# Nanobody design against a pancrustacean glutathione peroxidase

The site on this glutathione peroxidase from Pancrustacea posed a mixed chemical problem: a binder had to cover exposed hydrophobic side chains while accommodating the acidic and basic residues around them. All structures and outcomes here were computed, not measured, with each edit judged from a predicted interface.

Target sequence: MCQAVCVLLAMTLVLQCCKGEDFYSHTIKDHNGNDVSLEQYRGKVTLVVNVASRCGYTEKTYRELKKLHDILSFGGFFSVLAFPCSQFGDQELSDMSEIIDFVTSEFDVEFPIFNKINVIGEHADPAFKRLIEESSVVPDWNFYKYLVDETGHTVKAWGTRTSIEEVFDDIQAAVDKAKGASKPDDSKNFASSTTDASKDEL

Starting nanobody (VHH): EVQLVESGGRLVRTGGSLRLSCAASGSISSIDVMGWFRQAPGKEREVVALIIIRLDFIWHADFVKGRFTISRDNAKNTVYLQMNSLKPEDTAVYYCAAKDTKERKEYWGQGTQVTVSS

Here is the predicted structure of the unmutated complex.
């Protein structure tokens, strides 16, 4: 009903009318303080993690995140999104430049590290708050992991003690689903379409 | 610029073995990850095995664990895929891939056909 009416009225209004709020509909700050739209991740799976540089879990988790990112980011259907946060034990560095230098030099991180945020309480970042609302999983320490599917919805969440290795298959399954959903091949096309025959998918 | 050249794909019987090679050349010092993907007819390209070079870390997809082994020869800048206990469902074009994560560039070979007959 809403879909039919929006199509008849206006393209811009149709997009806004048919689009629910989700994680990718938010704008956040990068590590330089510039606005970044998370819409760029629509169609992709992301693993969103609140991180800290001086936590007992820091080394293990960053090394695991690096491995995960290197394995699953081929083809452009996956990214880790890291959000520094000082709220748990005051274990994050104060300056973003120090955080970036640390994670780059120690762990060779190439996945996005965003500006430091609050993840809980009245001043929680709206994008991160969306993850908590959808999953009903409230972080109580560093290195909570939120799996966001290709539609921007949180489909799984895990706490600090759950390793990336334990949940790799869940993440890979979401990525494989996103690859299938994005295909322009013959899955829903009529039999007369022949333009999908020669694809080199990455 | 990086060039990847695969070799070794051929027809082999079920239960057989095969070794694929991928020689890398060009600006290879910037490559962080190398490995193998495959694409069967009518399916999406899927990851088979990867090496994360700086970590000296090897990863294999579950569907090939115990049967396939990736390895690397640093001196020759060559990556291998040893394929044992081959099944008809392993029939696919196998692609070598490499990534320069700093430049956000992926490099792909032309593919080598592996066919496993019943």
């Amino acid at each position: 009903m809403c879909q039919a009416v929006c199509v008849l009225l206006a393209m811009t209004l149709v997009l806004q009318c048919c689009k629910g709020e989700d994680f990718y509909s938010h704008t956040i700050k990068d590590h330089n303080g510039n606005d970044v739209s998370l819409e760029q991740y629509r169609g992709k799976v992301t693993l969103v993690v609140n991180v800290a540089s001086r936590c007992g879990y820091t080394e293990k988790t960053y090394r695991e995140l690096k491995k995960l990112h290197d394995i699953l980011s081929f083809g452009g259907f996956f990214s880790v999104l890291a959000f520094p946060c000082s709220q748990f034990g005051d274990q994050e560095l104060s300056d973003m430049s120090e955080i970036i230098d640390f994670v780059t030099s120690e762990f060779d991180v190439e996945f996005p590290i965003f500006n430091k945020i609050n993840v809980i309480g009245e001043h929680a970042d709206p994008a991160f708050k969306r993850l908590i609302e959808e999953s009903s999983v409230v972080p109580d320490w560093n290195f909570y992991k939120y799996l966001v599917d290709e539609t921007g919805h949180t489909v799984k969440a895990w706490g600090t003690r759950t390793s990336i290795e334990e949940v790799f298959d869940d993440i890979q399954a979401a990525v494989d689903k996103a690859k299938g959903a994005s295909k322009p091949d013959d899955s829903k096309n009529f039999a007369s379409s022949t333009t999908d025959a020669s694809k080199d998918e990455l | 610029e990086v060039q990847l050249v695969e070799s070794g794909g051929r027809l082999v019987r079920t239960g057989g073995s095969l070794r694929l090679s991928c020689a890398a050349s060009g600006s290879i010092s910037s490559i962080d990850v190398m490995g193998w993907f495959r694409q069967a007819p009518g399916k999406e390209r899927e990851v088979v095995a990867l090496i994360i070079i700086r970590l000296d870390f090897i990863w294999h997809a579950d569907f090939v664990k115990g049967r396939f082994t990736i390895s690397r020869d640093n001196a020759k800048n060559t990556v291998y895929l040893q394929m044992n206990s081959l099944k008809p469902e392993d029939t696919a074009v196998y692609y070598c891939a490499a990534k320069d994560t700093k430049e956000r560039k992926e490099y792909w070979g032309q593919g080598t056909q592996v066919t496993v007959s019943s």

Numbering ran sequentially along each chain, without an antibody numbering scheme. In the starting model, binder V33, F37, L50, A97, K99, E106 and W108 surrounded F74, on a target loop. The binder's CDR2 lay against the target helix bearing K67, D70 and I71. This design served as the first lead.

Trial 1. The CDR2 edits F57->G and W59->M greatly reduced predicted binding. Binder F57 had rested against target K67, and binder W59 against target I71 and F168. Losing both rings probably removed useful packing, although the new complex was too uncertain to show this.

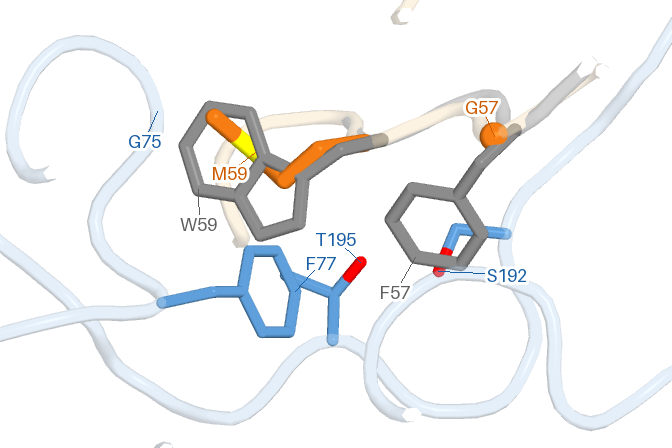
W59->M and F57->G with target G75, F77, S192 and T195, the old binder overlaid on the new pose (old side chains gray, new orange, target blue). Dashes in these pictures mark polar contacts in a single prediction; a bond that most other predictions lack is treated as absent in the text.

Trial 2. With F57->Y in CDR2 and K99->I in CDR3, predicted affinity was much lower. Binder K99 had hydrogen-bonded to target S73 and lain against F74, and an isoleucine side chain could not form that bond. The tyrosine added a hydroxyl to the ring that had met target K67. No reliable pose emerged to separate these effects.

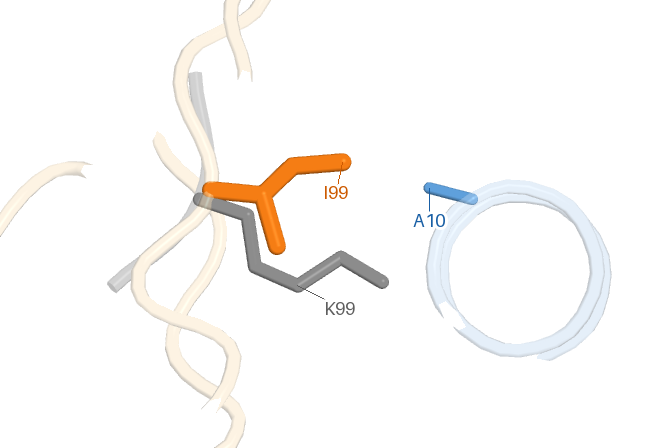
K99->I with target A10, the old binder overlaid on the new pose.

Trial 3. Pairing D32->Y in CDR1 with E106->I in CDR3 sharply reduced predicted binding. Binder D32 had sat near the like-charged target D108 and E110, while binder E106 had touched target F74 and hydrogen-bonded to the G75 backbone. Added bulk or the loss of that bond may have outweighed any relief from repulsion, but the binder's placement was uncertain.

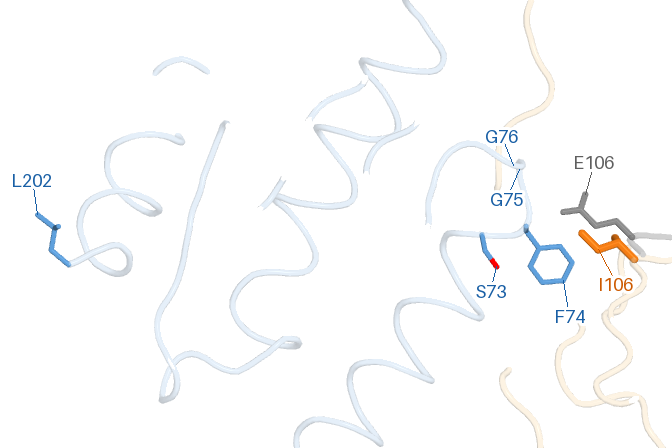
E106->I with target S73, F74, G75 and G76.

Trial 4. V33->K in CDR1, together with K99->I, gave far lower predicted affinity. Binder V33 had fitted against target D70 and F74. The edits put a long, charged side chain at that nonpolar contact and removed the amine bonded to target S73. Either could explain the absence of a dependable pose.

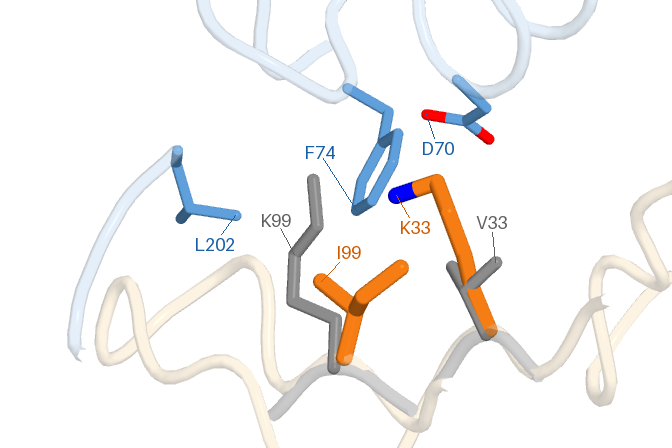
V33->K and K99->I with target D70, F74 and L202, the old binder overlaid on the new pose.

Trial 5. After L55->E in CDR2 and E106->D in CDR3, predicted binding was essentially unchanged. Binder residue 55 traded packing against target K67 for a salt bridge to R63, and the shorter binder D106 still reached target F74 and G75. The pose shifted, bringing binder D32 near target D70, a repulsion that may have offset the new bridge. Neither edit was kept.

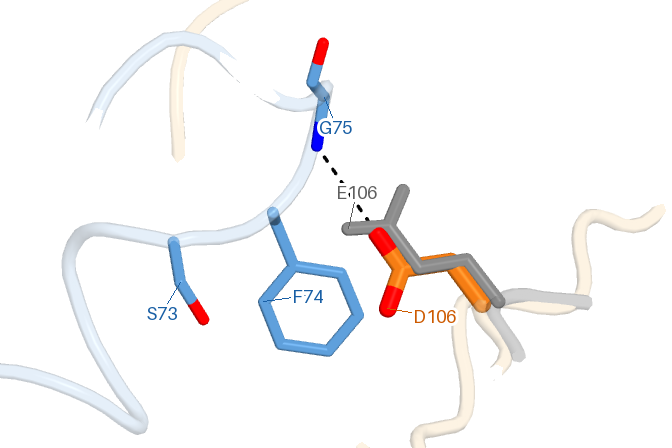
E106->D with target S73, F74 and G75, the old binder overlaid on the new pose.

Trial 6. The CDR3 edits A97->M and T101->R lowered predicted affinity. Binder residue 101 left target E110 for a salt bridge to D108, and the shifted binder also formed bridges to target K66 and E110. However, binder residues 33 and 97 lost contact with target F74, and the hydrogen bonds to target S73 and G75 disappeared. Extra charge pairs apparently could not replace a close fit around that loop.

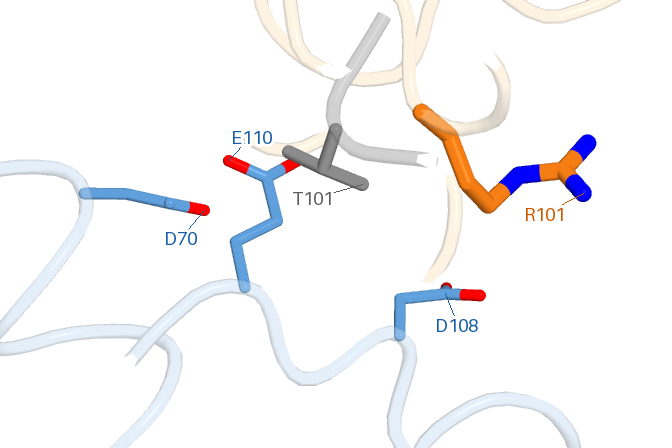
T101->R with target D70, D108 and E110.

Trial 7. Combining I52->F in CDR2 with E106->D reduced predicted binding. Binder F52 retained the contacts with target K67 and D70 and added I71. As the pose moved, binder D32 gained a salt bridge to target K66 but approached the acidic D70, and binder D106 lacked the bond to target G75. These costs may have exceeded the gains.

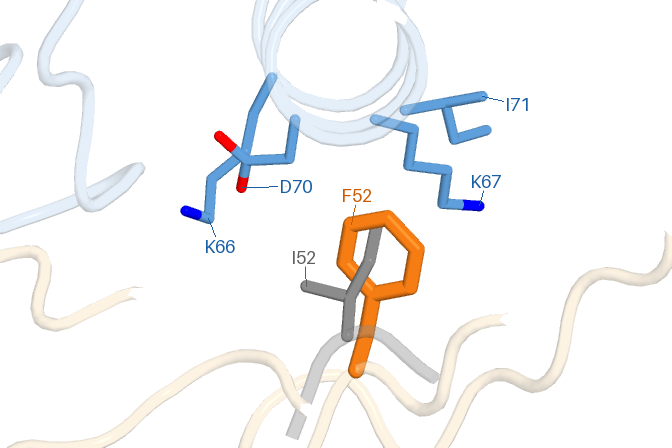
I52->F with target K66, K67, D70 and I71.

Trial 8. I52->R and K99->N left predicted affinity much lower. Arginine brought positive charge to a position that had touched target K67 as well as D70. Asparagine was probably too short to reproduce the lysine's contacts with target S73 and F74. The modelled complex was too doubtful to confirm either explanation.

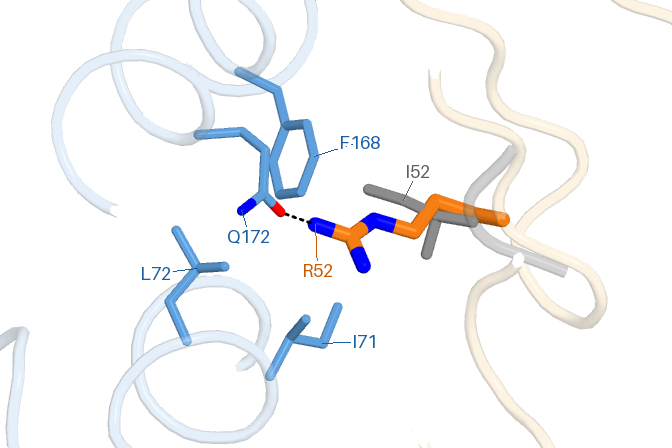
I52->R with target I71, L72, F168 and Q172, the old binder overlaid on the new pose.

Trial 9. With A97->F and E106->D, predicted binding was greatly reduced. Both binder positions had bordered target F74, and the variant could not be placed reliably. Since D106 had been tolerated in trial 5, the likelier cause was a large ring crowding the space that alanine had left for target F74.

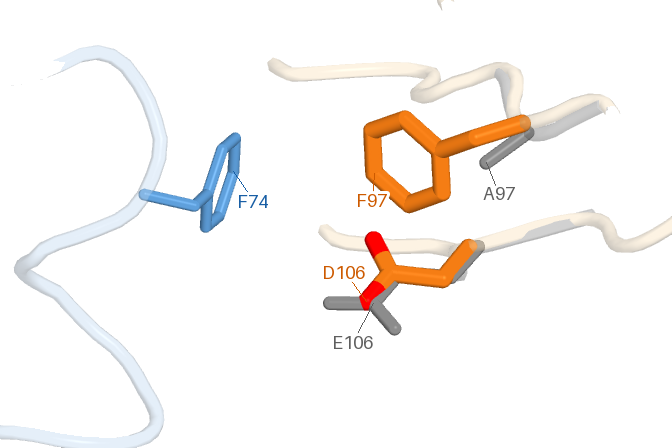
E106->D and A97->F with target F74, the old binder overlaid on the new pose.

Trial 10. The edits L55->V and K99->R produced far lower predicted affinity. Valine shortened the side chain that had met target K67, while arginine kept the positive charge but was bulkier than the lysine beside target S73 and F74. Shape may therefore have mattered as much as chemical class, though there was no trustworthy pose to inspect.

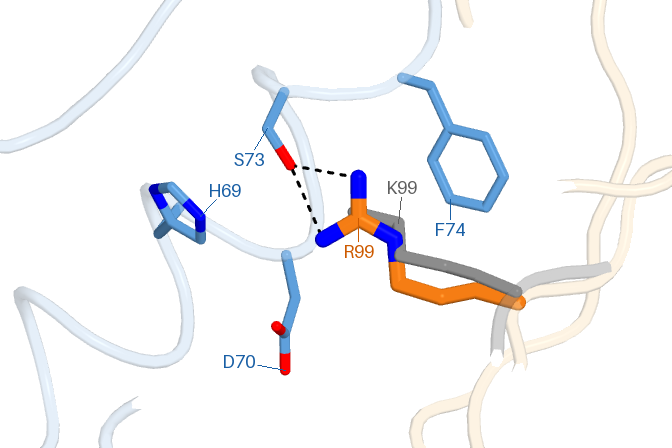
K99->R with target H69, D70, S73 and F74, the old binder overlaid on the new pose.

Trial 11. D32->N and W59->F improved predicted binding. Neutral binder N32 only grazed target K66, D70 and D108, and no longer presented a negative charge to target D108 and E110. Binder F59 still covered target I71 and F168, and a shift let binder K99 hydrogen-bond to the target D70 backbone. Relief of repulsion was a plausible cause, though not isolated. This design became the current lead.

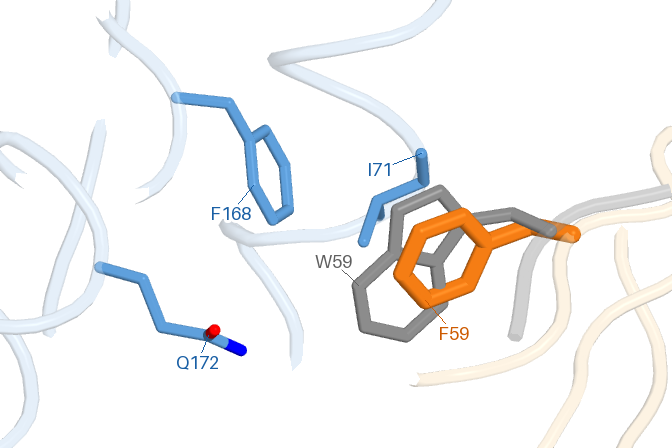
W59->F with target I71, F168 and Q172.

Trial 12. Against the current lead, F59->V and T101->Y sharply reduced predicted binding. Valine offered less surface to span target I71 and F168, and tyrosine replaced a compact residue that had hydrogen-bonded to target E110. With the new pose uncertain, both remained possible causes.

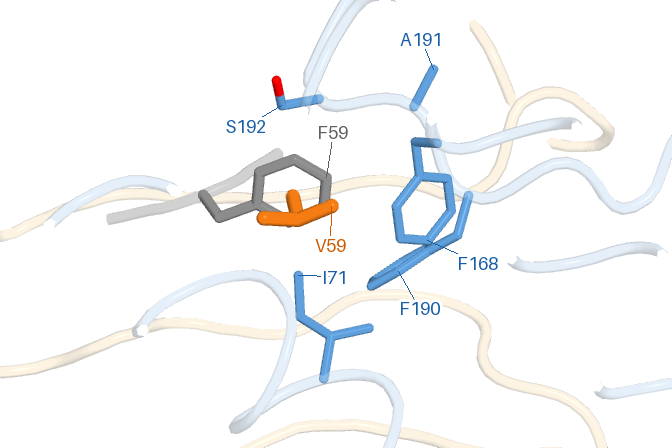
F59->V with target I71, F168, F190, A191 and S192.

Trial 13. With F57->E and F59->W, predicted affinity was lower. Binder W59 maintained the contacts with target I71 and F168, but binder E57 hardly reached target K67 and formed no salt bridge. In the shifted pose, binder L55 also left that lysine. A new hydrogen bond from binder R54 to the target S105 backbone apparently did not compensate.

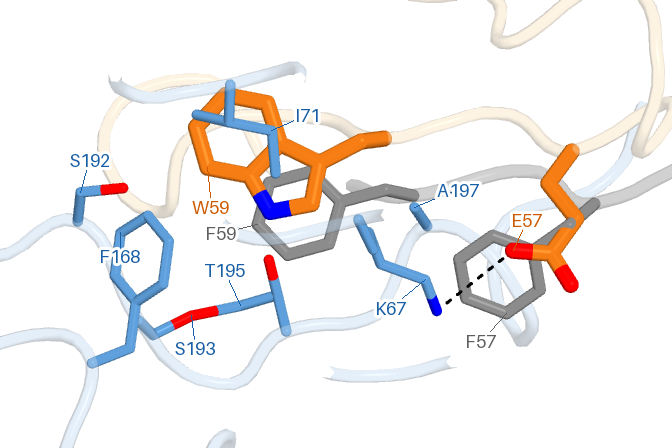
F59->W and F57->E with target residues including K67, I71 and F168.

Trial 14. K99->I and T101->G greatly reduced predicted binding. Binder I99 still touched target F74 but lost the hydrogen bonds to S73 and the D70 backbone. Binder G101 merely brushed target E110, which gained a bond from binder N32. This suggested that hydrophobic contact alone could not replace the polar interactions of CDR3.

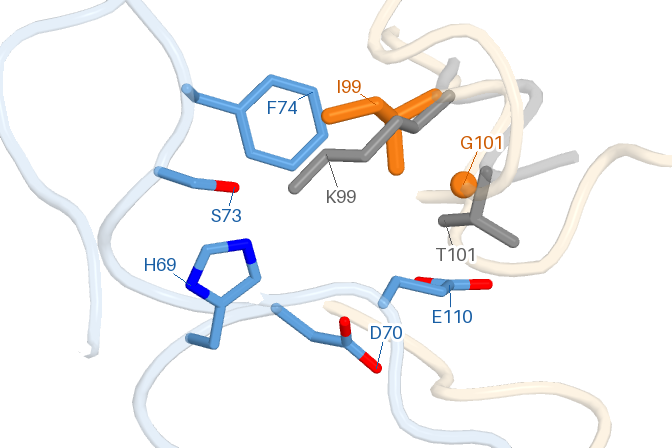
K99->I and T101->G with target H69, D70, S73, F74 and E110.

Trial 15. Following N32->I and F59->L, predicted affinity was much lower. Isoleucine put a nonpolar branch at a position facing the charged target K66, D70 and D108, while leucine removed the ring against target I71 and F168. Either mismatch could have contributed, but the resulting geometry was unreliable.

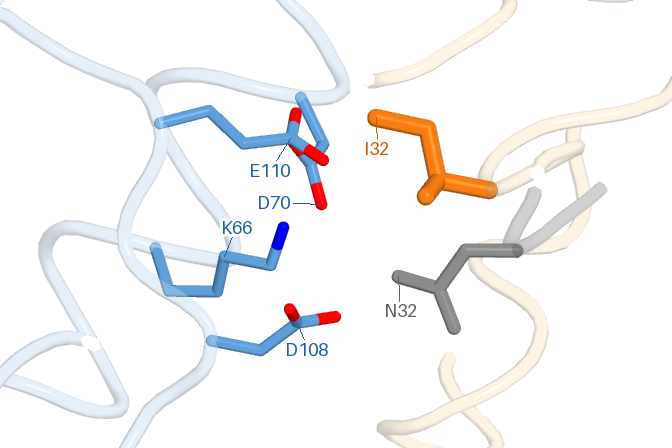
N32->I with target K66, D70, D108 and E110.

Trial 16. Together, I52->F and F57->E greatly improved predicted binding. Binder F52 spanned target K67, D70 and I71, and binder E57 formed salt bridges to target R63 and K67. The pose shifted, adding hydrogen bonds from binder N32 to target D108 and from the binder L55 backbone to target R63. Binder V33 lost target F74, and binder K99 its bond to the target D70 backbone. Each edit had accompanied a decline in another combination, so F52 may have helped seat the loop where E57 could reach both positive charges. Both edits entered the current lead.

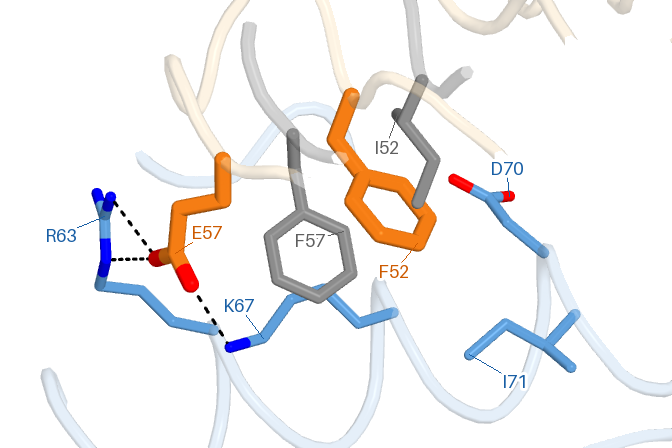
I52->F and F57->E with target R63, K67, D70 and I71.

Trial 17. The CDR2 edits R54->K and F59->W gave higher predicted affinity. Binder K54 stayed against target D108 without the arginine's salt bridge, and binder W59 covered target I71 and F168 as phenylalanine had. Binder K99 gained a salt bridge to target D70, which may have helped, but the contacts did not reveal which edit was responsible. Both were kept.

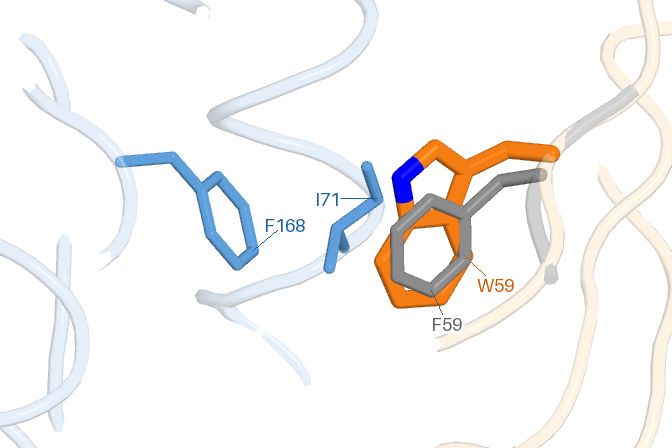
F59->W with target I71 and F168.

The best design overall came from trial 17, with a confidently modelled interface and much higher predicted affinity than the start. It carried D32->N, I52->F, R54->K and F57->E, with position 59 restored to tryptophan.

Final sequence: EVQLVESGGRLVRTGGSLRLSCAASGSISSINVMGWFRQAPGKEREVVALIFIKLDEIWHADFVKGRFTISRDNAKNTVYLQMNSLKPEDTAVYYCAAKDTKERKEYWGQGTQVTVSS

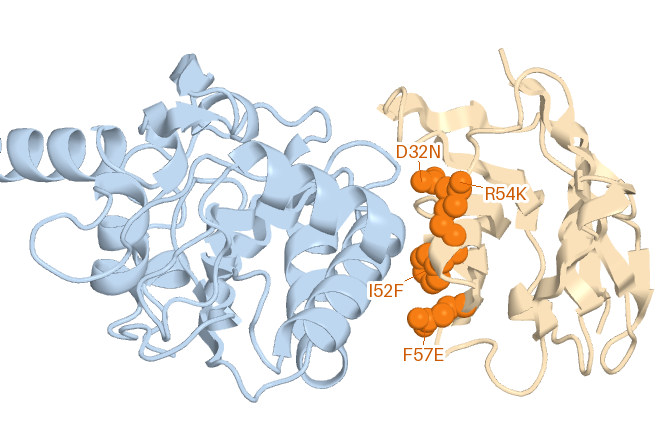
The whole final complex, with the target pale blue, the binder pale orange and side chains that differ from the start as orange spheres.

The predictions favored a binder that enclosed target F74 with framework F37 and W108, CDR2 L50, and CDR3 A97, K99 and E106. Position 97 seemed to need a small side chain, and an acid at 106 could bond to the target G75 backbone. Lysine suited position 99, combining packing with polar bonds to target D70, S73 and E110. Along the target helix, the models favored phenylalanine at binder 52 paired with glutamate at 57, facing target R63 and K67. They also preferred an aromatic ring at binder 59 over target I71 and F168, and compact, neutral polar residues at binder 32 and 101 beside target D108 and E110.

Because edits came in pairs, these individual preferences remained inferences. Within that limit, the predictions argued against replacing binder K99, enlarging A97, removing the ring at 59, or putting an acid or a bulky hydrophobic residue at 32. They also argued against gaining salt bridges at the expense of the fit around target F74.